# Mutations in a nanobody designed against Endonuclease VII

Target, Endonuclease VII: MIWTKDKLWELKELYENPFNNAKEIAEHFNMSVRELYNLAHRKGFVRGTYQEFGYQKCSTCKQILEANSDNFYINKNYKNGFGYECRPCARKRRMKKYYINKDVEK

Starting nanobody, numbered sequentially along the chain: EVQLQESGGGLVQAGGSLRLSCAASGSTFSVLPMGWYRQAPGKQREVVAVIGALGRTKYVDSVKGRFTISRDNAKNTVYLQMNSLKPEDTAVYYCNVLGGPRGGGNEWGKGTLVTVSS

The two are predicted to dock like this:
């Protein structure tokens, strides 16, 4: 395949965004995933991480969510300032504890 | 950063249909994965559907078979076709990029209100 400047730009932008699937990128350019990784390495393209793009994975439900106070509780013990369990999962865990305690009714 | 403008919301009876549009600015739209999200009153914003830059789609279970996400790169636009609408689909709907610029997410638009009456 002949790599034009425009095709290399497209490859770089697709590849470096962690939300773009590498297998789909390889298929789009008619190559294997291994060939894609080798080309990216030779060109200095670096696969981005979710944290570099302002996201993090919930430790409980495994969803990838924006790393902000709407999705996660503030926690100064972590580098990014947020705990890794999302607010909905933390709420479900607290509600489960509440119902278990309530079942011990006298 | 990509600027986004949602449109197409309104009042519709249960069982009806609506088509939402999300106009995006910038020449990089074709390489950006996109999503539709919704936020019902008093609830957290949740993902509804996502579409990769190369067209792969994913849906939450509650909308599978009823909603279809699509994109038109020539128009820098993402669509959400909503069929068989239910009262529980009532929410403000937002679009956004998945993985904006390194170092942070993208700013949210104002959204478009969808109200489904019984």
């Amino acid at each position: 395949m002949i790599w034009t400047k425009d095709k290399l730009w497209e490859l770089k932008e697709l590849y470096e965004n962690p939300f773009n699937n590498a297998k789909e990128i390889a298929e789009h350019f008619n190559m294997s995933v291994r060939e894609l990784y080798n080309l990216a390495h030779r060109k200095g393209f670096v696969r981005g991480t979710y944290q570099e793009f302002g996201y993090q994975k919930c430790s409980t439900c495994k969803q990838i969510l924006e790393a902000n106070s709407d999705n996660f509780y503030i926690n100064k013990n972590y580098k990014n300032g947020f705990g890794y369990e999302c607010r909905p999962c933390a709420r479900k865990r607290r509600m489960k504890k509440y119902y278990i305690n309530k079942d011990v009714e006298k | 950063e990509v600027q986004l403008q949602e449109s197409g919301g309104g009042l519709v009876q249960a069982g009806g249909s609506l088509r939402l549009s999300c106009a995006a600015s910038g020449s990089t739209f074709s390489v950006l994965p996109m999503g539709w999200y919704r936020q019902a009153p008093g609830k957290q914003r949740e993902v509804v559907a996502v579409i990769g830059a190369l067209g792969r789609t994913k849906y939450v279970d509650s909308v599978k078979g009823r909603f279809t996400i699509s994109r038109d790169n020539a128009k820098n636009t993402v669509y959400l076709q909503m069929n068989s609408l239910k009262p529980e689909d009532t929410a403000v709907y937002y679009c956004n990029v998945l993985g904006g610029p390194r170092g942070g997410g993208n700013e949210w638009g104002k959204g478009t209100l969808v109200t489904v009456s019984s």

All structures and effects on binding were computed rather than measured, with each outcome reflecting how a structure prediction model judged the interface.

## Isoleucine in place of Pro101

Isoleucine in place of Pro101, in the nanobody's CDR3, was predicted to be tolerated, with no clear change in binding. The proline had only grazed target Phe53 and the isoleucine found no steady partner, so little seemed to rest on this side chain. The starting design was retained.

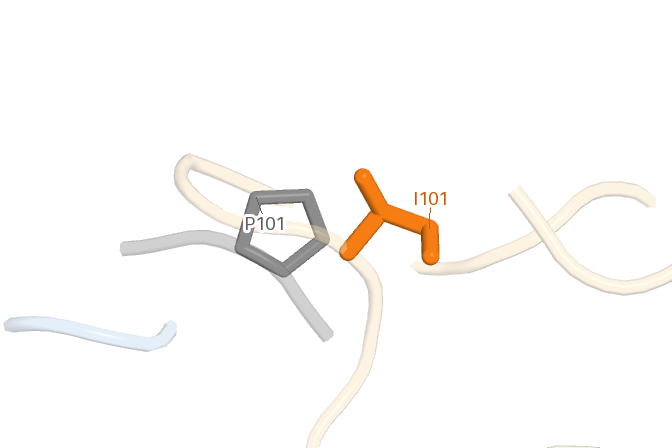
Isoleucine (orange) in place of nanobody Pro101 (gray), with no target residue (blue in other close-ups) near enough to be drawn. Each close-up shows one of several predicted models, with close polar atoms joined by dashes; some don't hold up in repeat predictions, and the text doesn't count them.

## Leucine, valine, arginine and phenylalanine in place of Val31, Pro33, Gly100 and Arg102

A variant with leucine in place of Val31 and valine in place of Pro33 in CDR1, plus arginine in place of Gly100 and phenylalanine in place of Arg102 in CDR3, was a poorer predicted binder and was dropped. It could not be placed reliably on the target.

Beforehand, Val31 had rested against target Trp9, Glu10, Glu13 and Leu14, and Pro33 against target Asn17, Phe19 and Asn20. Gly100 had made little contact, whereas Arg102 had formed salt bridges with target Glu16 and Glu52. Phenylalanine cannot supply that charge, but no single mutation could be blamed.

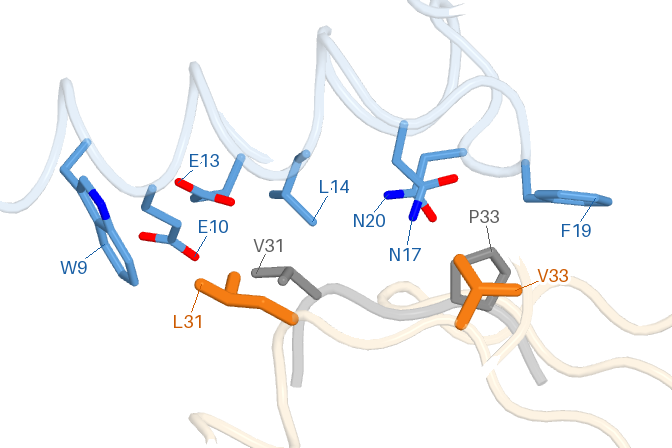
Leucine and valine in place of nanobody Val31 and Pro33, with target Trp9, Leu14, Phe19 and Asn20.

## Lysine in place of Gly103

Predicted binding was essentially unchanged by lysine in place of Gly103 in CDR3, and the mutation was not kept. A backbone hydrogen bond to target Glu52 gave way to glancing contacts with target Glu52, Phe53 and Gly54, suggesting that this bond was dispensable.

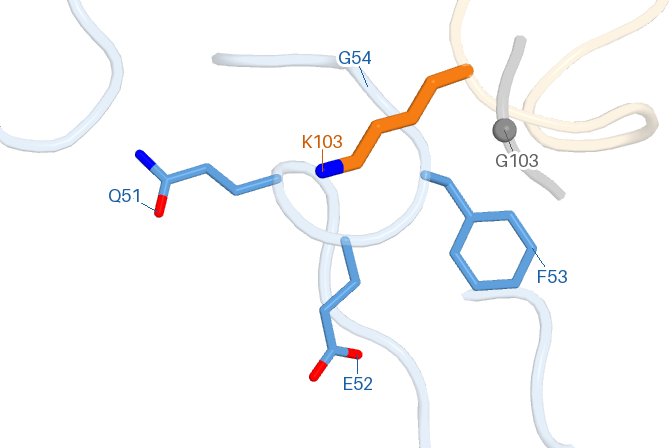
Lysine in place of nanobody Gly103 near target Glu52, Phe53 and Gly54, with the old binder overlaid on the new pose.

## Serine, proline, leucine and aspartate in place of Thr28, Leu54, Gly99 and Asn106

Combining serine in place of Thr28 (CDR1), proline in place of Leu54 (CDR2), leucine in place of Gly99 and aspartate in place of Asn106 (both CDR3) was strongly disfavored by the calculation. No trustworthy binding arrangement emerged, and the starting design stood.

Thr28 had lain against target Trp9, and Leu54 against target Leu14, Glu24, Ile25 and His28. The Gly99 backbone had hydrogen-bonded to target Tyr55, while Asn106 had only brushed target Glu66. With all three loops altered together, the source of the damage was unclear.

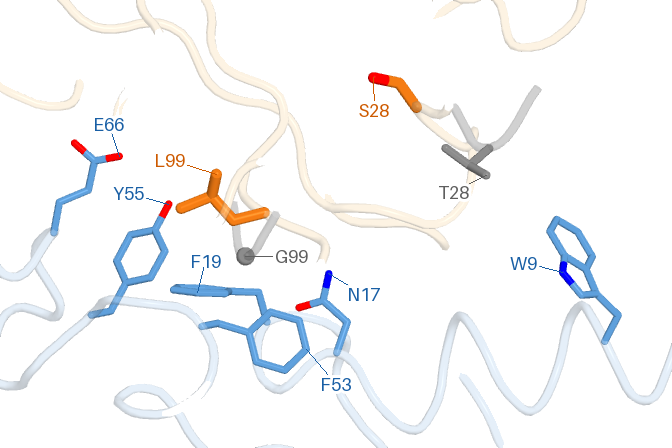
Leucine and serine in place of nanobody Gly99 and Thr28, overlaid on the earlier pose, with target Trp9, Phe19 and Tyr55.

## Lysines, asparagine and tyrosine in place of Thr28, Val31, Ala53 and Gly104

Lysines in place of Thr28 and Val31 (CDR1), asparagine in place of Ala53 (CDR2) and tyrosine in place of Gly104 (CDR3) were together expected to reduce affinity, and were discarded. The modelled complex was too uncertain to show new contacts. Nanobody Ala53 and Gly104 had been peripheral, but Thr28 and Val31 had both packed against target Trp9. Charged lysines may suit that packing poorly, although neither was tested alone.

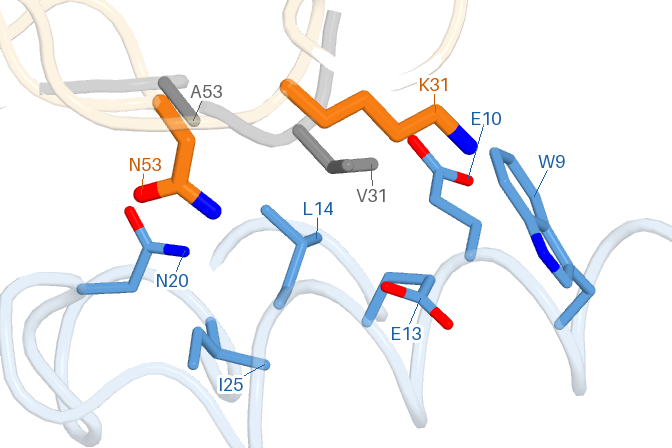
Lysine and asparagine in place of nanobody Val31 and Ala53, overlaid on the earlier pose, with target Trp9, Leu14 and Asn20.

## Arginine in place of Ser30

Arginine in place of Ser30 in CDR1 was predicted to be advantageous, giving the best design so far. The serine had made no lasting contact, whereas the arginine formed a salt bridge with target Asp6 and lay against target Trp9. Its reach probably explained the gain, since an arginine can pack along an aromatic ring while presenting its charge to a nearby carboxylate.

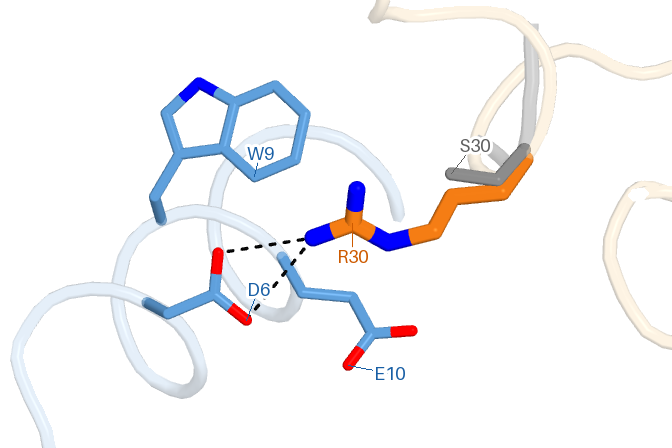
Arginine in place of nanobody Ser30, with target Asp6, Trp9 and Glu10.

## Leucine in place of Gly99

Added alone to the Arg30 design, leucine in place of Gly99 in CDR3 gave a poorer predicted binder and was not adopted. The leucine packed against target Tyr55, but the glycine's backbone hydrogen bond to that residue disappeared. Neither the packing nor a new bond from the nanobody's Ala53 backbone to target Asn20 appeared to compensate for losing glycine.

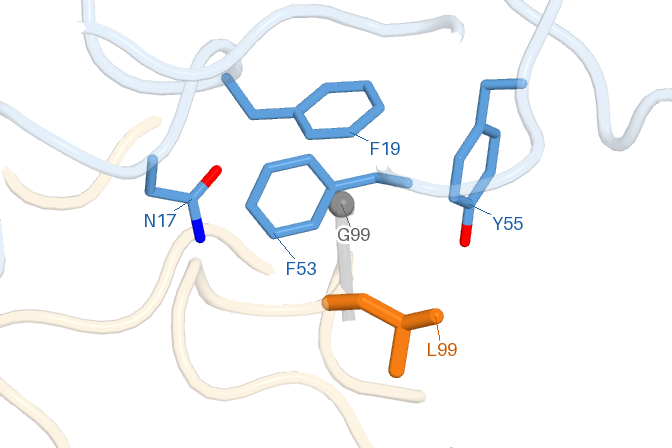
Leucine in place of nanobody Gly99, with target Asn17, Phe19, Phe53 and Tyr55.

## Asparagine in place of Pro33

Asparagine in place of Pro33 in CDR1 was favored by the calculation and joined Arg30 in the best design so far. The proline had sat against target Asn17, Phe19 and Asn20; the asparagine instead hydrogen-bonded to Asn20. An amide, which can both donate and accept hydrogen bonds, plausibly suited this partly polar loop better.

Other changes may have contributed. Nanobody Arg56 regained a salt bridge with target Glu24 seen in the starting model, while Val31 lost its backbone bond to target Asn20 and Leu98 its packing against target Phe19.

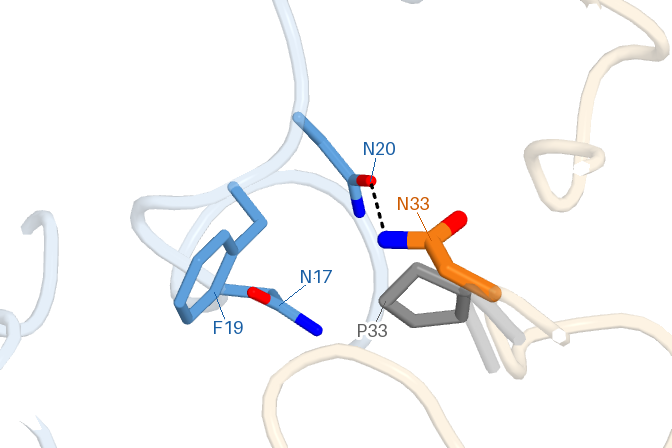
Asparagine in place of nanobody Pro33, with target Asn17, Phe19 and Asn20.

## Lysine in place of Arg56

With lysine in place of Arg56 in CDR2, expected affinity stayed about the same, and the arginine was kept. Both side chains formed a salt bridge with target Glu24, which suggested that the positive charge mattered more than the group carrying it.

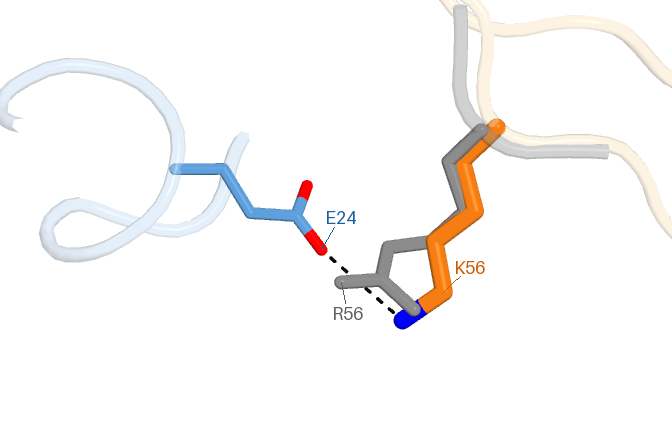
Lysine in place of nanobody Arg56, with target Glu24.

## Histidine in place of Gly100

Histidine in place of Gly100 in CDR3 was predicted to be damaging and was set aside. The glycine had skimmed target Phe53 and Tyr55, and the histidine skimmed only Phe53. The larger losses fell on its neighbors: Gly99 no longer bonded to target Tyr55, and both the Arg102 salt bridge and the Gly103 backbone bond to target Glu52 vanished. The added side chain may have reshaped the loop.

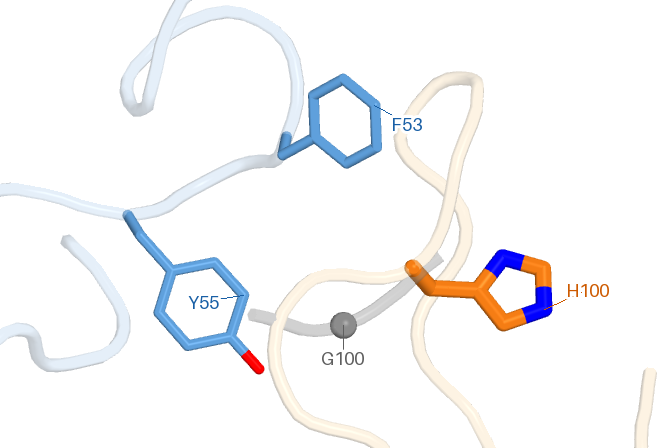
Histidine in place of nanobody Gly100, with target Phe53 and Tyr55.

## Serine in place of Leu54

The variant carrying serine in place of Leu54 in CDR2 was expected to be a much weaker binder and was rejected. The leucine had nestled against target Glu24, Ile25 and His28, whereas the serine variant had no dependable modelled position. A small polar side chain probably could not replace the nonpolar bulk covering this helical surface.

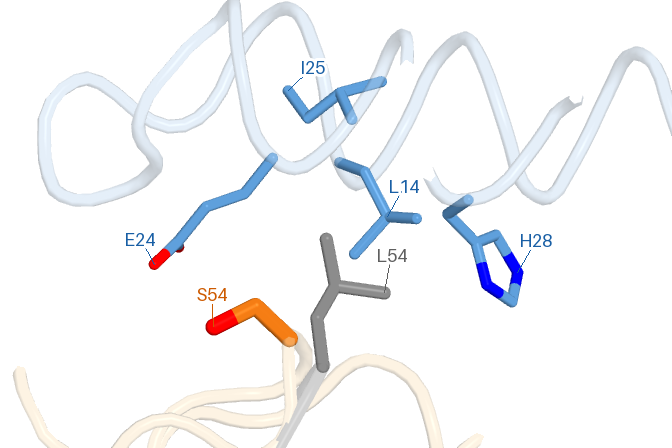
Serine in place of nanobody Leu54, overlaid on the earlier pose, with target Leu14, Glu24, Ile25 and His28.

## Threonine in place of Gly99

Threonine in place of Gly99 in CDR3 was expected to reduce affinity sharply, so glycine stayed. The backbone hydrogen bond to target Tyr55 was lost, leaving only a faint contact with target Phe53. Threonine branches next to the backbone and may have excluded a conformation open to glycine.

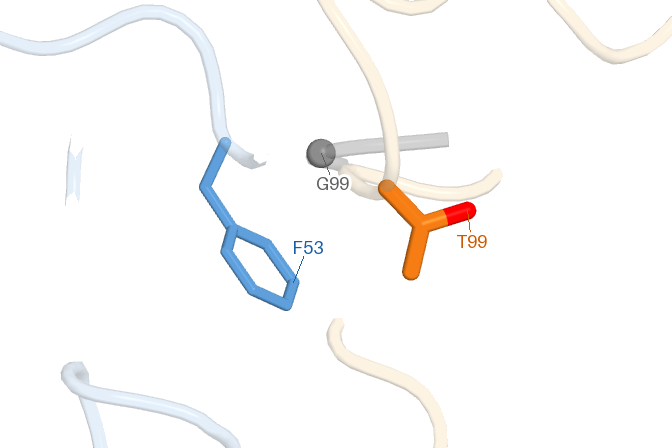
Threonine in place of nanobody Gly99 near target Phe53, with the old binder overlaid on the new pose.

## Valine, glutamate, phenylalanine and isoleucine in place of Leu54, Lys58, Leu98 and Pro101

Valine in place of Leu54 and glutamate in place of Lys58 in CDR2, with phenylalanine in place of Leu98 and isoleucine in place of Pro101 in CDR3, produced a better predicted binder. All four entered the best design so far.

Val54 preserved the packing against target Glu24 and His28 and met target Leu14 instead of Ile25. Nanobody positions 58 and 98 had no stable contact before or after. Ile101, neutral when tried alone in the starting design, lightly touched target Glu52 and Phe53, and Gly99 lost its bond to target Tyr55. These contacts did not clearly explain the gain, which could be credited only to the set.

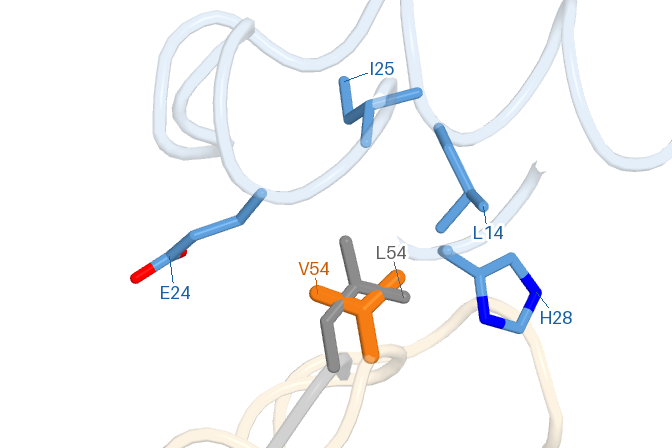
Valine in place of nanobody Leu54, with target Leu14, Glu24, Ile25 and His28.

## Isoleucine in place of Arg102

Isoleucine in place of Arg102 in CDR3 was disfavored by the calculation and not carried forward. The arginine had formed salt bridges with target Glu16 and Glu52, hydrogen-bonded to the Glu16 backbone and leaned on target Phe53. Isoleucine kept only the Phe53 contact, and nanobody Gly103 lost its backbone bond to target Glu52. Nonpolar packing alone seemed insufficient at this acidic site.

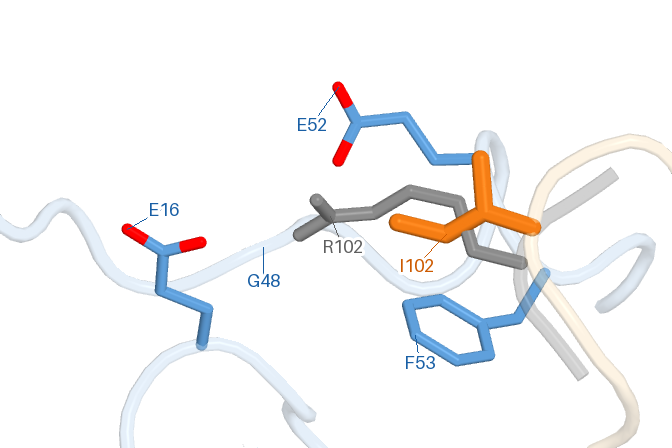
Isoleucine in place of nanobody Arg102, with target Glu16, Glu52 and Phe53.

## Glutamate in place of Arg102

Glutamate in place of nanobody Arg102 was predicted to be severely damaging and was also rejected. It held none of the arginine's contacts, and the Gly103 backbone bond was again absent, although Ile101 now packed against target Phe53. Repulsion from target Glu16 and Glu52 was a likely reason why reversing the charge cost so much.

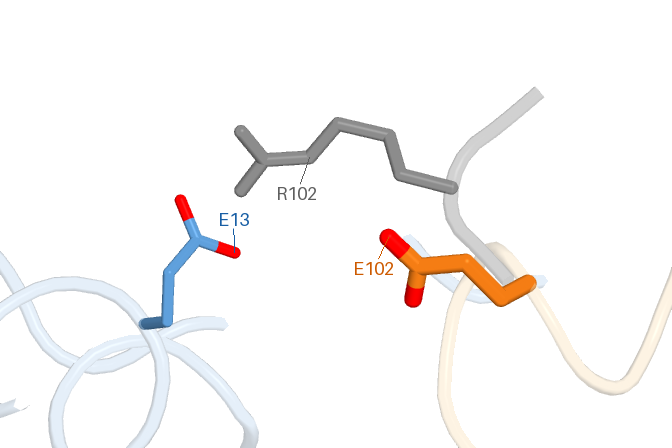
Glutamate in place of nanobody Arg102 near target Glu13, with the old binder overlaid on the new pose.

## Leucine in place of Gly99, beside Phe98

Tried again in the altered CDR3, leucine in place of Gly99 was expected to weaken binding and was not kept. Where glycine had made only slight contacts, leucine packed against target Phe19, Tyr50 and Tyr55 and bonded through its backbone to target Asn17. However, the nanobody shifted. Its Asn33 exchanged target Asn20 for Asn17 and Phe19, its Val50 met Phe19, and its Arg56 lost the salt bridge to target Glu24.

Local gains thus appeared to come at the expense of the wider fit. Because the best design so far already lacked the bond to target Tyr55, glycine's value probably lay in its small size or flexibility.

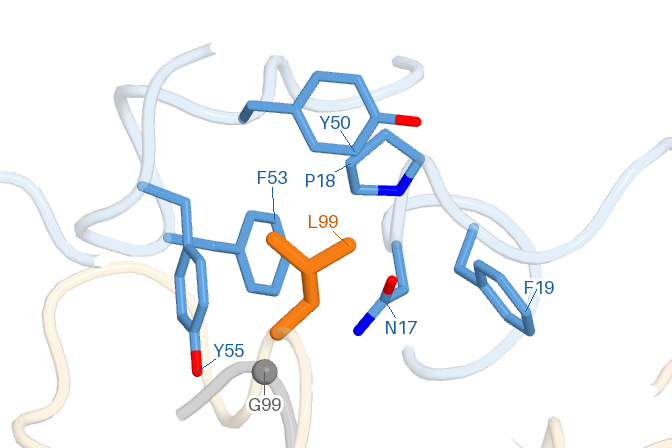
Leucine in place of nanobody Gly99, with target Asn17, Phe19, Tyr50 and Tyr55.

## Tyrosine in place of Arg102

Tyrosine in place of Arg102 made the nanobody a far poorer predicted binder, and arginine was retained. The ring lay against target Phe53 and Gly54, but the salt bridges and the Gly103 backbone bond were gone. Renewed bonding of Gly99 to target Tyr55 and packing of Ile101 against target Phe53 did not compensate. The missing charge was again a likely cause, though the contacts did not explain why tyrosine fared worse than isoleucine.

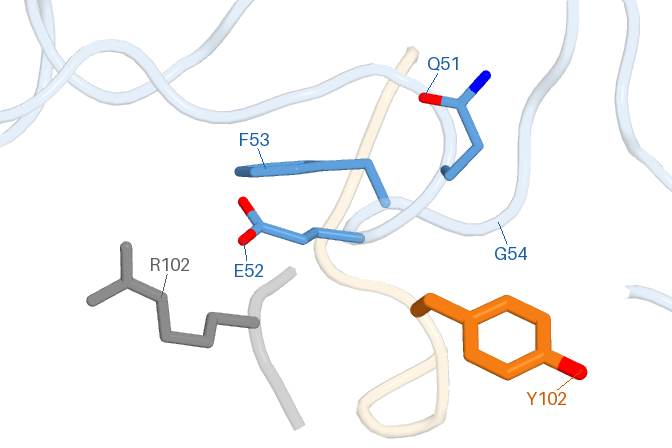
Tyrosine in place of nanobody Arg102 near target Glu52, Phe53 and Gly54, with the old binder overlaid on the new pose.

## The final design and what the predictions favored

The best design overall carried Arg30, Asn33, Val54, Glu58, Phe98 and Ile101. It was a far better predicted binder than the starting nanobody, and its interface was modelled with confidence.

Final nanobody: EVQLQESGGGLVQAGGSLRLSCAASGSTFRVLNMGWYRQAPGKQREVVAVIGAVGRTEYVDSVKGRFTISRDNAKNTVYLQMNSLKPEDTAVYYCNVFGGIRGGGNEWGKGTLVTVSS

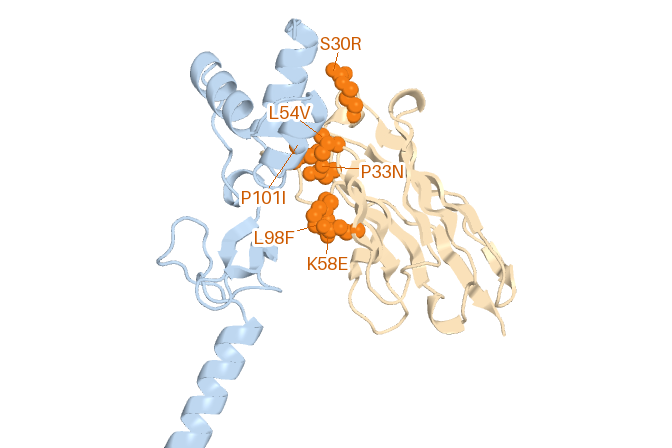
The final complex, with the target pale blue, the nanobody pale orange and side chains that differ from the start as orange spheres.

In CDR1, the predictions favored arginine at position 30, reaching target Asp6 and Trp9, and asparagine at position 33, bonding to target Asn20. Nanobody Thr28 and Val31 supplied further packing around target Trp9, although neither was mutated alone. In CDR2, they favored a nonpolar side chain at position 54, valine or leucine, against the target helix bearing Glu24 and His28. Either arginine or lysine served at position 56 opposite target Glu24. In CDR3, they favored arginine at position 102, pairing with target Glu16 and Glu52 while resting on Phe53, and glycines at positions 99 and 100. Positions 101 and 103 were more permissive.

The calculations argued against a small polar residue at position 54, a neutral or acidic one at 102, and larger side chains at 99 or 100, even where these added contacts of their own.